The patch covered by this nanobody lay on an amino-acid acetyltransferase from Gammaproteobacteria. It took in a small hydrophobic stretch, a loop leading into a helix with exposed backbone, and another helix displaying a histidine and a tryptophan.

Target sequence: MSRKKFETTRDANADDLPAIIDIIAPLEQAGVLVARNREQLARELHHFTVMEREGMLVALAALYPYKKVGDEHPSIGEIACITTHPDYRNGSRASDLLAIIEAKAKRENIDTLFVLTTQTSHWFIERGFREGELSELPEQKKALYNYQRQSKVFLKKIGAE

Starting nanobody: QVQLQESGGGLVQAGDSLRLSCTTSGSTFSRLSFGWFRQAPGEEREFGASITRDGITLYADSVKGRFTISRDNAKNTVYLQMNSLKAEDTAVYYCAAGDDYGFGIAEFYKYWGQGTQVTVSS

Here is the predicted structure of the unmutated complex.
């Protein structure tokens, strides 16, 4: 009956790749997600968090780490690819994933999260993000940004422990 | 700030077509993405179709090929053309709008209409 009884959240692994592709490919084909090289996606699965219900993936999101210039460890995280299985687009799974990813980011000593979107999103603002400037992105990400969709930047500073 | 009003619901026979409309109040229509959701009695609300402000569409598998979402920015109106209706399509249909990219994820939509009943008799 309750969603919680039958759902778990965990890091993605290699066995999840076909299901992740099934969820994201229609969005990539529609142009609402940036298309991903499948070999690169396979290598990046450890950045994904998935929700599983009775053996089926129902939601997913990624957290990509970035270093500041001169740092040994990543301290900035990009949240990307927040989406749900087409049959599970009701409820609060995206909000639940965001909270889990924020906790994961804190454990990994990330102090700043960002998201790139093509539209202003009150959903992110309600969850503590603010609109920011392109200059606030990690240098590697700034270099790639100019070739794409002119997305808006939203940032959230998360506390150190 | 944005109000949505659905219309076009009613009672039809299986195999029939219906066209739902969703009009917006306010000056922000062209900046919004839209979705159509539906809820049958005793069921959870279900995604049907979505359209971005740039006209990109996405459909649930259960309606793909039968339903078409479209928008007319000049009339501040979003449409859902429903063809080949089945008894399983019986539901209250809701128009939703948001300023995100509109992947059909319900929590991303900020504004919701009051719904219009569609009943398909067999």
């Amino acid at each position: 009956m309750s969603r919680k009884k039958f759902e778990t959240t965990r890091d993605a692994n290699a066995d999840d790749l076909p299901a992740i592709i099934d969820i994201i490919a229609p969005l990539e084909q529609a142009g609402v997600l940036v298309a991903r090289n499948r070999e690169q996606l396979a290598r990046e699965l450890h950045h994904f968090t998935v929700m599983e219900r009775e053996g089926m993936l129902v939601a997913l999101a990624a957290l990509y780490p970035y270093k500041k210039v001169g740092d040994e460890h990543p301290s900035i995280g990009e949240i990307a690819c927040i989406t749900t299985h087409p049959d599970y687009r009701n409820g609060s799974r995206a909000s639940d994933l965001l909270a889990i990813i924020e906790a994961k980011a804190k454990r990994e000593n990330i102090d700043t999260l960002f998201v790139l979107t093509t539209q202003t999103s009150h959903w992110f603002i309600e969850r503590g993000f603010r609109e920011g400037e392109l200059s606030e992105l990690p240098e590697q990400k700034k270099a790639l940004y100019n070739y794409q969709r002119q997305s808006k930047v939203f940032l959230k500073k998360i506390g150190a422990e | 700030q944005v109000q949505l009003q659905e219309s076009g619901g009613g009672l039809v026979q299986a195999g029939d077509s219906l066209r739902l409309s969703c009009t917006t109040s306010g000056s922000t229509f062209s900046r919004l993405s839209f979705g159509w959701f539906r809820q049958a009695p005793g069921e959870e609300r279900e995604f049907g179709a979505s359209i971005t402000r740039d006209g990109i569409t996405l459909y649930a598998d259960s309606v793909k090929g039968r339903f078409t979402i479209s928008r007319d920015n000049a009339k501040n109106t979003v449409y859902l053309q429903m063809n080949s209706l089945k008894a399983e399509d019986t539901a209250v249909y809701y128009c939703a709008a948001g300023d995100d990219y509109g992947f059909g994820i319900a929590e991303f939509y900020k504004y919701w209409g009051q719904g219009t009943q569609v009943t398909v008799s067999s």

All structures and outcomes described here were computed, and none was measured. Residues are numbered sequentially along each chain, without an antibody numbering scheme.

The nanobody's third binding loop, CDR3, supplied most of the starting interface, reaching the target's Val32, Arg89, Ala94, His122 and Trp123. CDR2 lay against the target near Ala30 and Gln119, and the framework met its Arg89 and Asn90. Each candidate was built from and compared with the running best, initially this design.

## Candidate 1: positions 103 and 107

Phe103→Glu with Glu107→Trp gave a far poorer predicted binder. Phe103 had rested on the target's Val32 and Leu33, while Glu107 hydrogen-bonded to the target backbone at Ala94 and Ser95. No reliable pose emerged. Putting charge against a hydrophobic patch and bulk into a polar site could each have hurt.

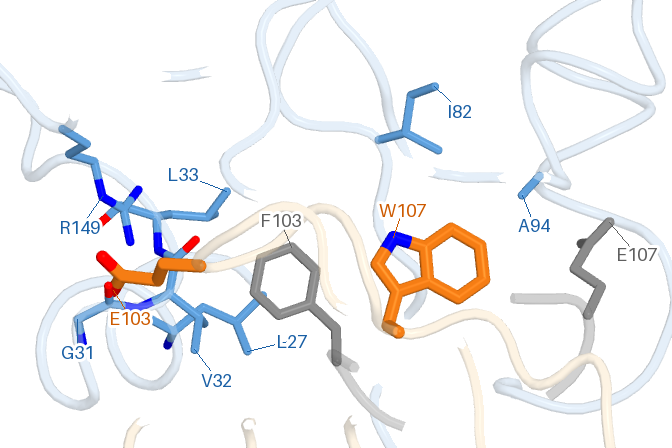
Phe103→Glu and Glu107→Trp laid onto the earlier pose, with old side chains gray, new ones orange and target residues, including Val32, Leu33 and Ala94, blue. These views use one predicted model apiece and draw its polar contacts as dashes; some don't hold up in repeat predictions, and the text doesn't count them.

## Candidate 2: positions 107 and 110

Glu107→Asp and Lys110→Glu brought a large predicted loss, and the binding geometry became uncertain. Aspartate keeps glutamate's charge but is one carbon shorter, so it may have fallen short of the target's Ala94 and Ser95. The other substitution reversed a charge that had lain against the target's His122.

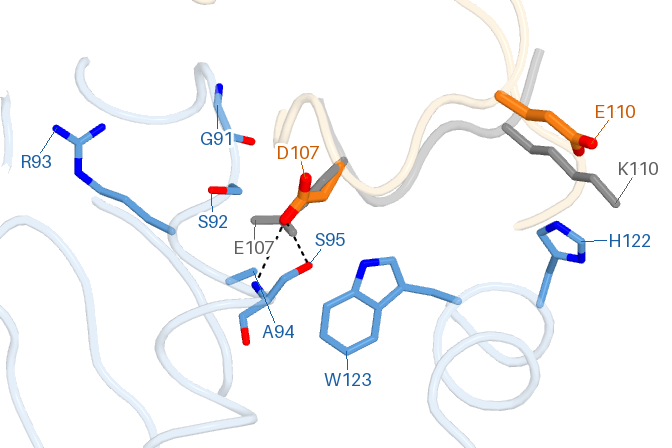
Glu107→Asp and Lys110→Glu near target Ala94, Ser95 and His122.

## Candidate 3: positions 107 and 108

Glu107→Asp with Phe108→Tyr was computed to be unfavorable. Phe108 had nestled against the target's Ala94 and Trp123, where an added hydroxyl might be hard to accommodate. The nanobody could not be placed with confidence, and either substitution could have been responsible.

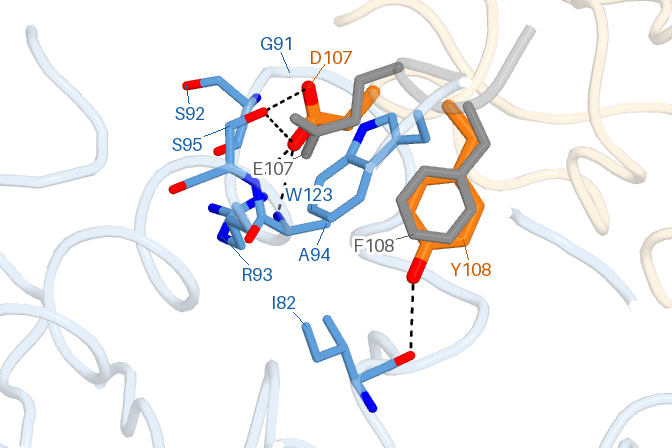
Glu107→Asp and Phe108→Tyr beside target Ala94, Ser95 and Trp123.

## Candidate 4: positions 100 and 108

Pairing Asp100→Glu with Phe108→Tyr was inferior by the score. Asp100 had touched the target's Ser121 and used its own backbone to hydrogen-bond to target Gln119. Both substitutions were conservative, yet they left no dependable pose, suggesting little spare room at one or both sites.

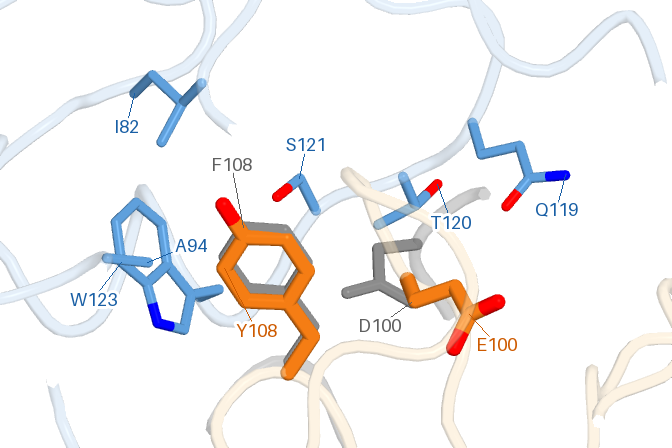
Asp100→Glu and Phe108→Tyr with target Gln119, Ser121 and Trp123.

## Candidate 5: position 32

Leu32→Gln was computed to be about neutral and was not kept. Neither side chain at this CDR1 position held a steady contact with the target, which probably explains why the added polarity mattered so little.

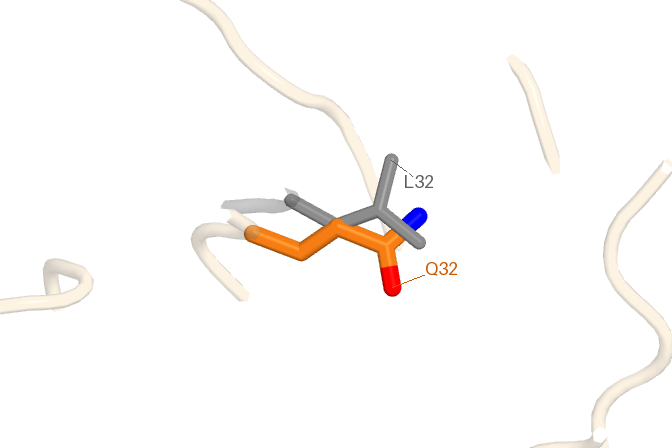
Leu32→Gln, with no target residue close enough to draw.

## Candidate 6: positions 33 and 108

Ser33→Asn and Phe108→Leu made a much poorer predicted binder, with no trustworthy pose. Ser33 in CDR1 had only grazed the target's Gln119. Leucine lacks the flat ring that Phe108 laid against target Ala94 and Trp123, a plausible cost, although the asparagine may also have contributed.

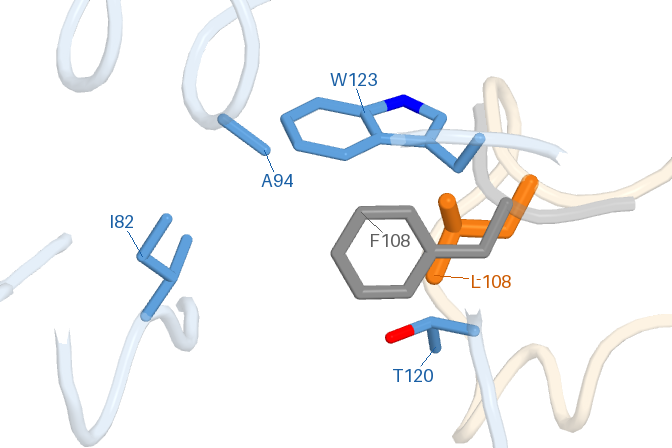
Phe108→Leu among target Ile82, Ala94 and Trp123.

## Candidate 7: positions 101 and 108

With Tyr101→Leu and Phe108→Val came a large predicted loss. Tyr101 had brushed the target from Thr117 to Gln119, and the new contacts could not be established. Removing both aromatic rings may have cost packing against the target, support for CDR3's shape, or both.

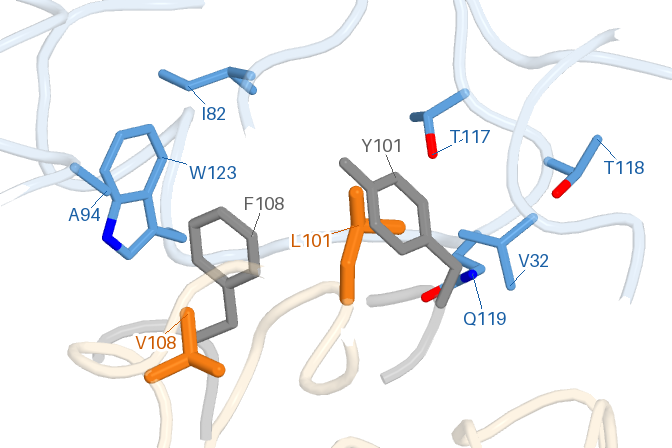
Tyr101→Leu and Phe108→Val near target Ala94, Thr117 and Trp123.

## Candidate 8: positions 101 and 110

Tyr101→Phe with Lys110→Tyr produced a better predicted binder, which became the running best. Without the hydroxyl, the ring at 101 settled against the target's Thr117. Where Lys110 had met only the target's His122, Tyr110 also lay against Trp123 and hydrogen-bonded to that residue's backbone. Closer aromatic packing at either site could explain the improvement.

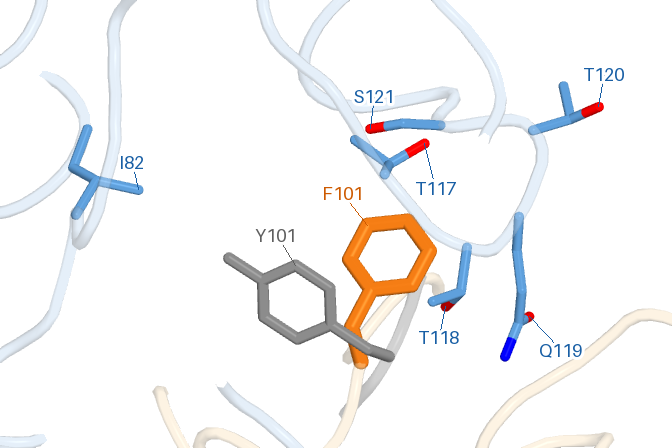
Tyr101→Phe beside target Ile82, Thr117 and Gln119.

## Candidate 9: positions 103 and 106

Phe103→Gly and Ala106→Gly were computed to be strongly unfavorable, leaving the pose unresolved. Phe103 had covered the target's Val32, and Ala106 had formed a backbone-to-backbone hydrogen bond with its Arg89. Glycine can still make that bond, so lost packing and a floppier loop seem likelier causes.

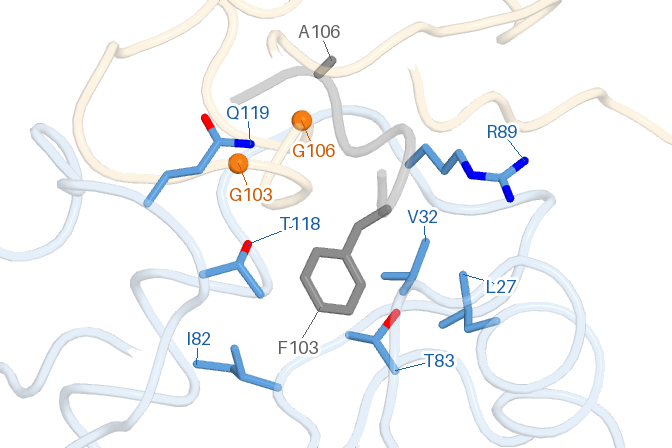
Phe103→Gly and Ala106→Gly overlaid on the earlier pose near target Val32 and Arg89.

## Candidate 10: position 110

Tyr110→Glu on its own was a predicted loss. The tyrosine's contacts with the target's His122 and Trp123 disappeared, and the new carboxylate sat near target Glu126. Repulsion between like charges probably added to the cost of losing the ring.

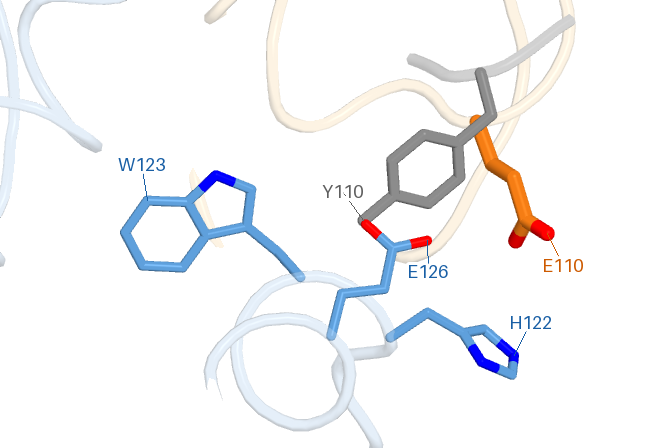
Tyr110→Glu with target His122, Trp123 and Glu126.

## Candidate 11: positions 99 and 110

Asp99→Glu with Tyr110→Phe was far inferior by the score. Asp99 had hydrogen-bonded to the target backbone at His122 and Trp123, whereas Glu99 merely skimmed target Gln119 and Thr120. Phe110 kept the ring packing but had no hydroxyl to bond with the target's Trp123. Either loss of hydrogen bonding may have mattered.

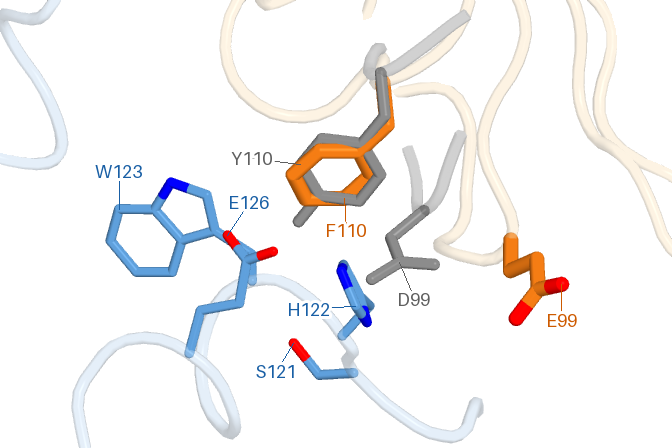
Asp99→Glu and Tyr110→Phe around target Ser121, His122 and Trp123.

## Candidate 12: position 31

Arg31→Asp was a predicted gain and was carried forward. The arginine, in CDR1, had made no lasting target contact, while Asp31 hydrogen-bonded to the target's Gln119. That bond used the nanobody's backbone, so the contacts do not directly explain the preference for aspartate.

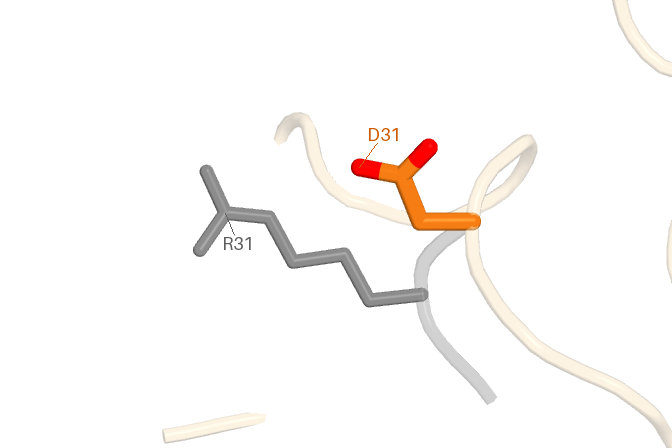
Arg31→Asp, with no target residue near enough to be shown.

## Candidate 13: position 107

Glu107→Gly gave a far poorer predicted binder that could not be reliably positioned. The glutamate had hydrogen-bonded to the target's Ala94 and Ser95 at the start of a helix, where exposed backbone NH groups welcome a negative charge. This single substitution suggests that the side chain served as an anchor.

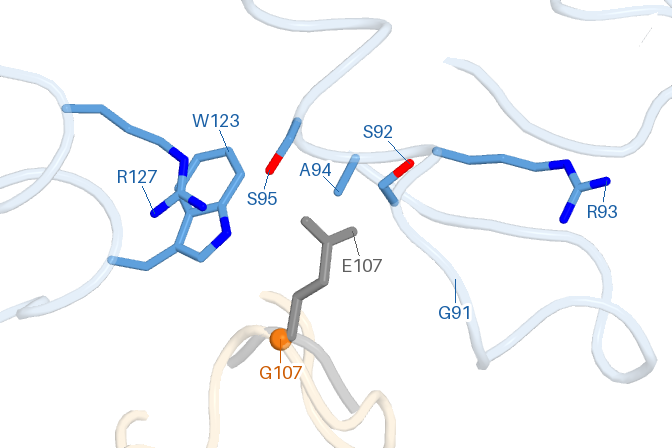
Glu107→Gly laid onto the earlier pose beside target Ser92, Ala94 and Ser95.

## Candidate 14: position 56

Ile56→Gly was roughly level by the score, so the running best stood. Ile56 in CDR2 had leaned on the target's Ala30 and Gly31, which glycine largely left uncovered. The nanobody's Phe103 picked up contacts with target Leu27 and Ala30, perhaps compensating.

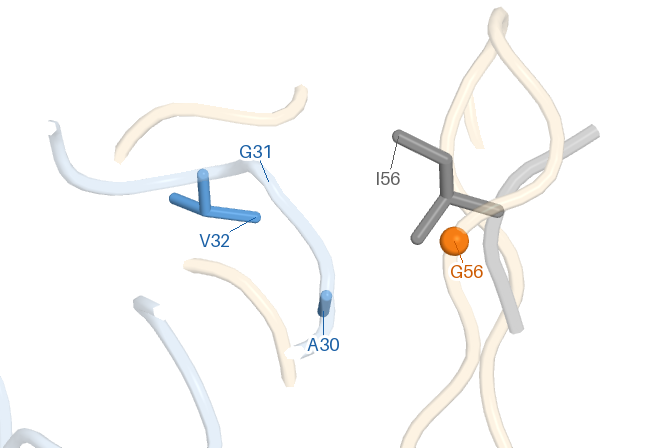
Ile56→Gly next to target Ala30, Gly31 and Val32.

## Candidate 15: positions 32 and 53

Leu32→Gln and Arg53→Ser were computed to be favorable, and both were kept. Gln32 had no steady target contact, and Ser53 gave up the arginine's hydrogen bond to target Thr118 and most of its contact with Gln119. However, the nanobody's neighboring Asp54 gained a salt bridge to the target's Arg149.

Since Leu32→Gln alone had been neutral in an earlier design, Arg53→Ser was the likelier contributor. Removing a bulky positive neighbor may have freed Asp54 to pair with the target.

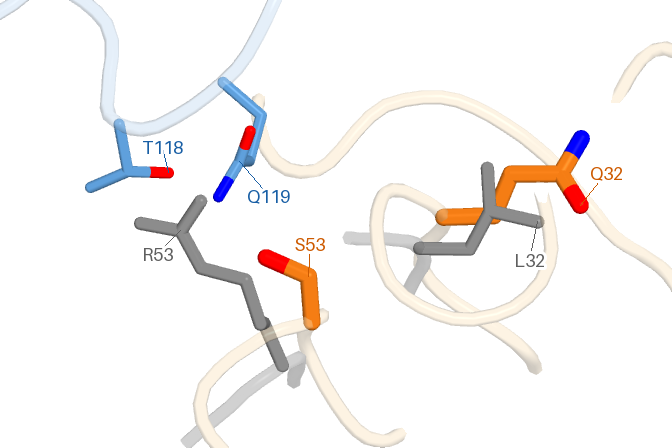
Arg53→Ser and Leu32→Gln with target Thr118 and Gln119.

## Candidate 16: positions 31 and 99

Asp31→Trp with Asp99→Glu made a poorer predicted binder. Position 31 only grazed the target's Gln119 before and after, and this time Glu99 kept the hydrogen bonds to target Ser121, His122 and Trp123. The contacts leave this loss unexplained.

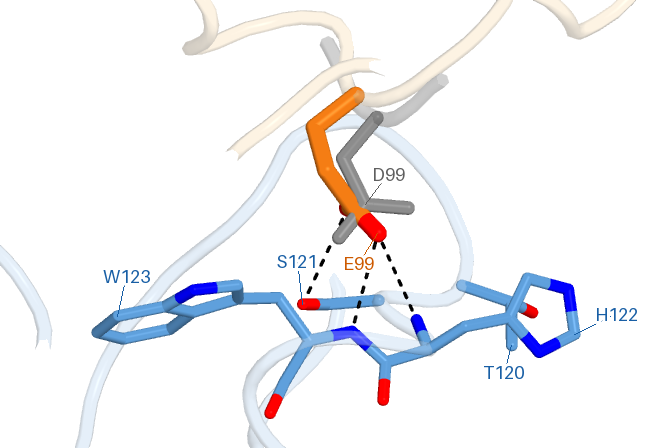
Asp99→Glu beside target Ser121, His122 and Trp123.

## Candidate 17: positions 54 and 99

Asp54→Ala and Asp99→Gly led to a large predicted loss. Ala54 gave up the salt bridge to the target's Arg149, and Gly99 lost the hydrogen bonds to its Ser121, His122 and Trp123. Both carboxylates had well-matched partners, and their shares of the cost could not be separated.

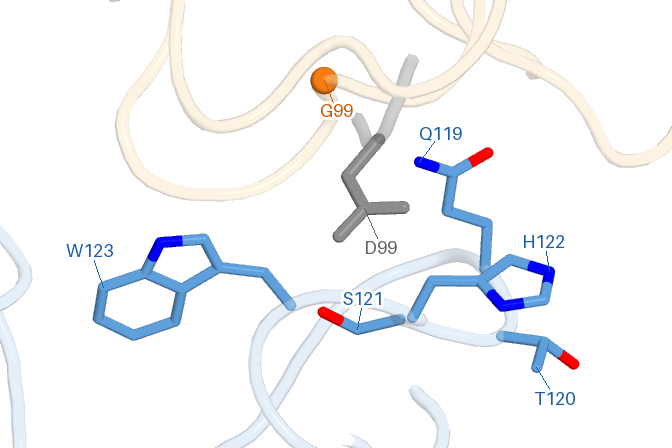
Asp99→Gly near target Gln119, Ser121, His122 and Trp123.

## Candidate 18: positions 106 and 107

Ala106→Asp with Glu107→Asp was computed to be highly unfavorable, and no convincing pose remained. Ala106 had bonded to the target backbone at Arg89, and Glu107 to the stretch from Arg93 to Ser95. Adding a charge beside a shortened anchor may have disturbed this close fit.

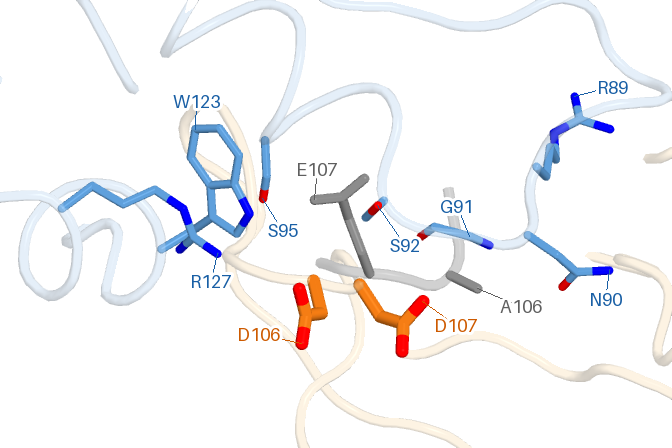
Ala106→Asp and Glu107→Asp overlaid on the earlier pose near target Arg89, Ser92 and Ser95.

## The overall best design

Candidate 15 was the overall best, a far better predicted binder than the start, with a confidently modelled interface. It carried Arg31→Asp, Leu32→Gln, Arg53→Ser, Tyr101→Phe and Lys110→Tyr.

Final nanobody: QVQLQESGGGLVQAGDSLRLSCTTSGSTFSDQSFGWFRQAPGEEREFGASITSDGITLYADSVKGRFTISRDNAKNTVYLQMNSLKAEDTAVYYCAAGDDFGFGIAEFYYYWGQGTQVTVSS

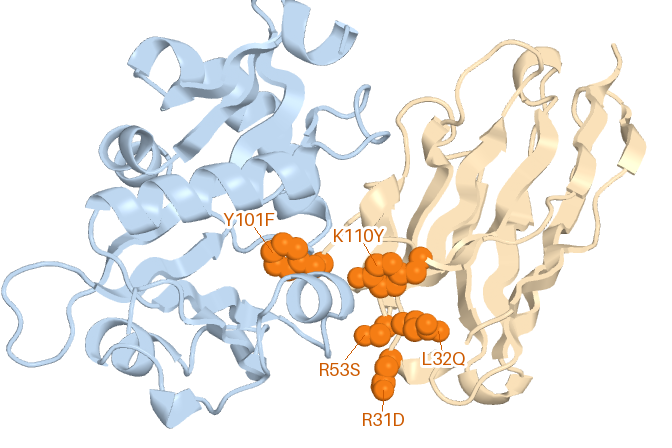
The final complex, with the target pale blue, the nanobody pale orange and side chains that differ from the start as orange spheres.

The predictions favored a binder that placed carboxylates against exposed backbone at the starts of the target's helices: Glu107 against Arg93 to Ser95, and Asp99 against His122 and Trp123. Length appeared to matter, since every candidate that shortened the former or lengthened the latter fared worse, although those glutamate and aspartate swaps always came with another substitution.

Around these anchors, the predictions favored aromatic rings. In the final model, the nanobody's Phe101 met target Ile82, Val115 and Phe124, its Phe103 covered target Val32, and its Phe108 and Tyr110 both lay against target Trp123. Small Ala106 paired with the target's backbone. Outside CDR3, the preferred combination was aspartate at 31 and serine at 53, with Asp54 reaching the target's Arg149, while positions 32 and 56 tolerated the substitutions tried.

The predictions argued most directly against removing the binder's Glu107 side chain or placing an acid at 110, near the target's Glu126. Paired substitutions also cautioned against stripping CDR3 of its rings.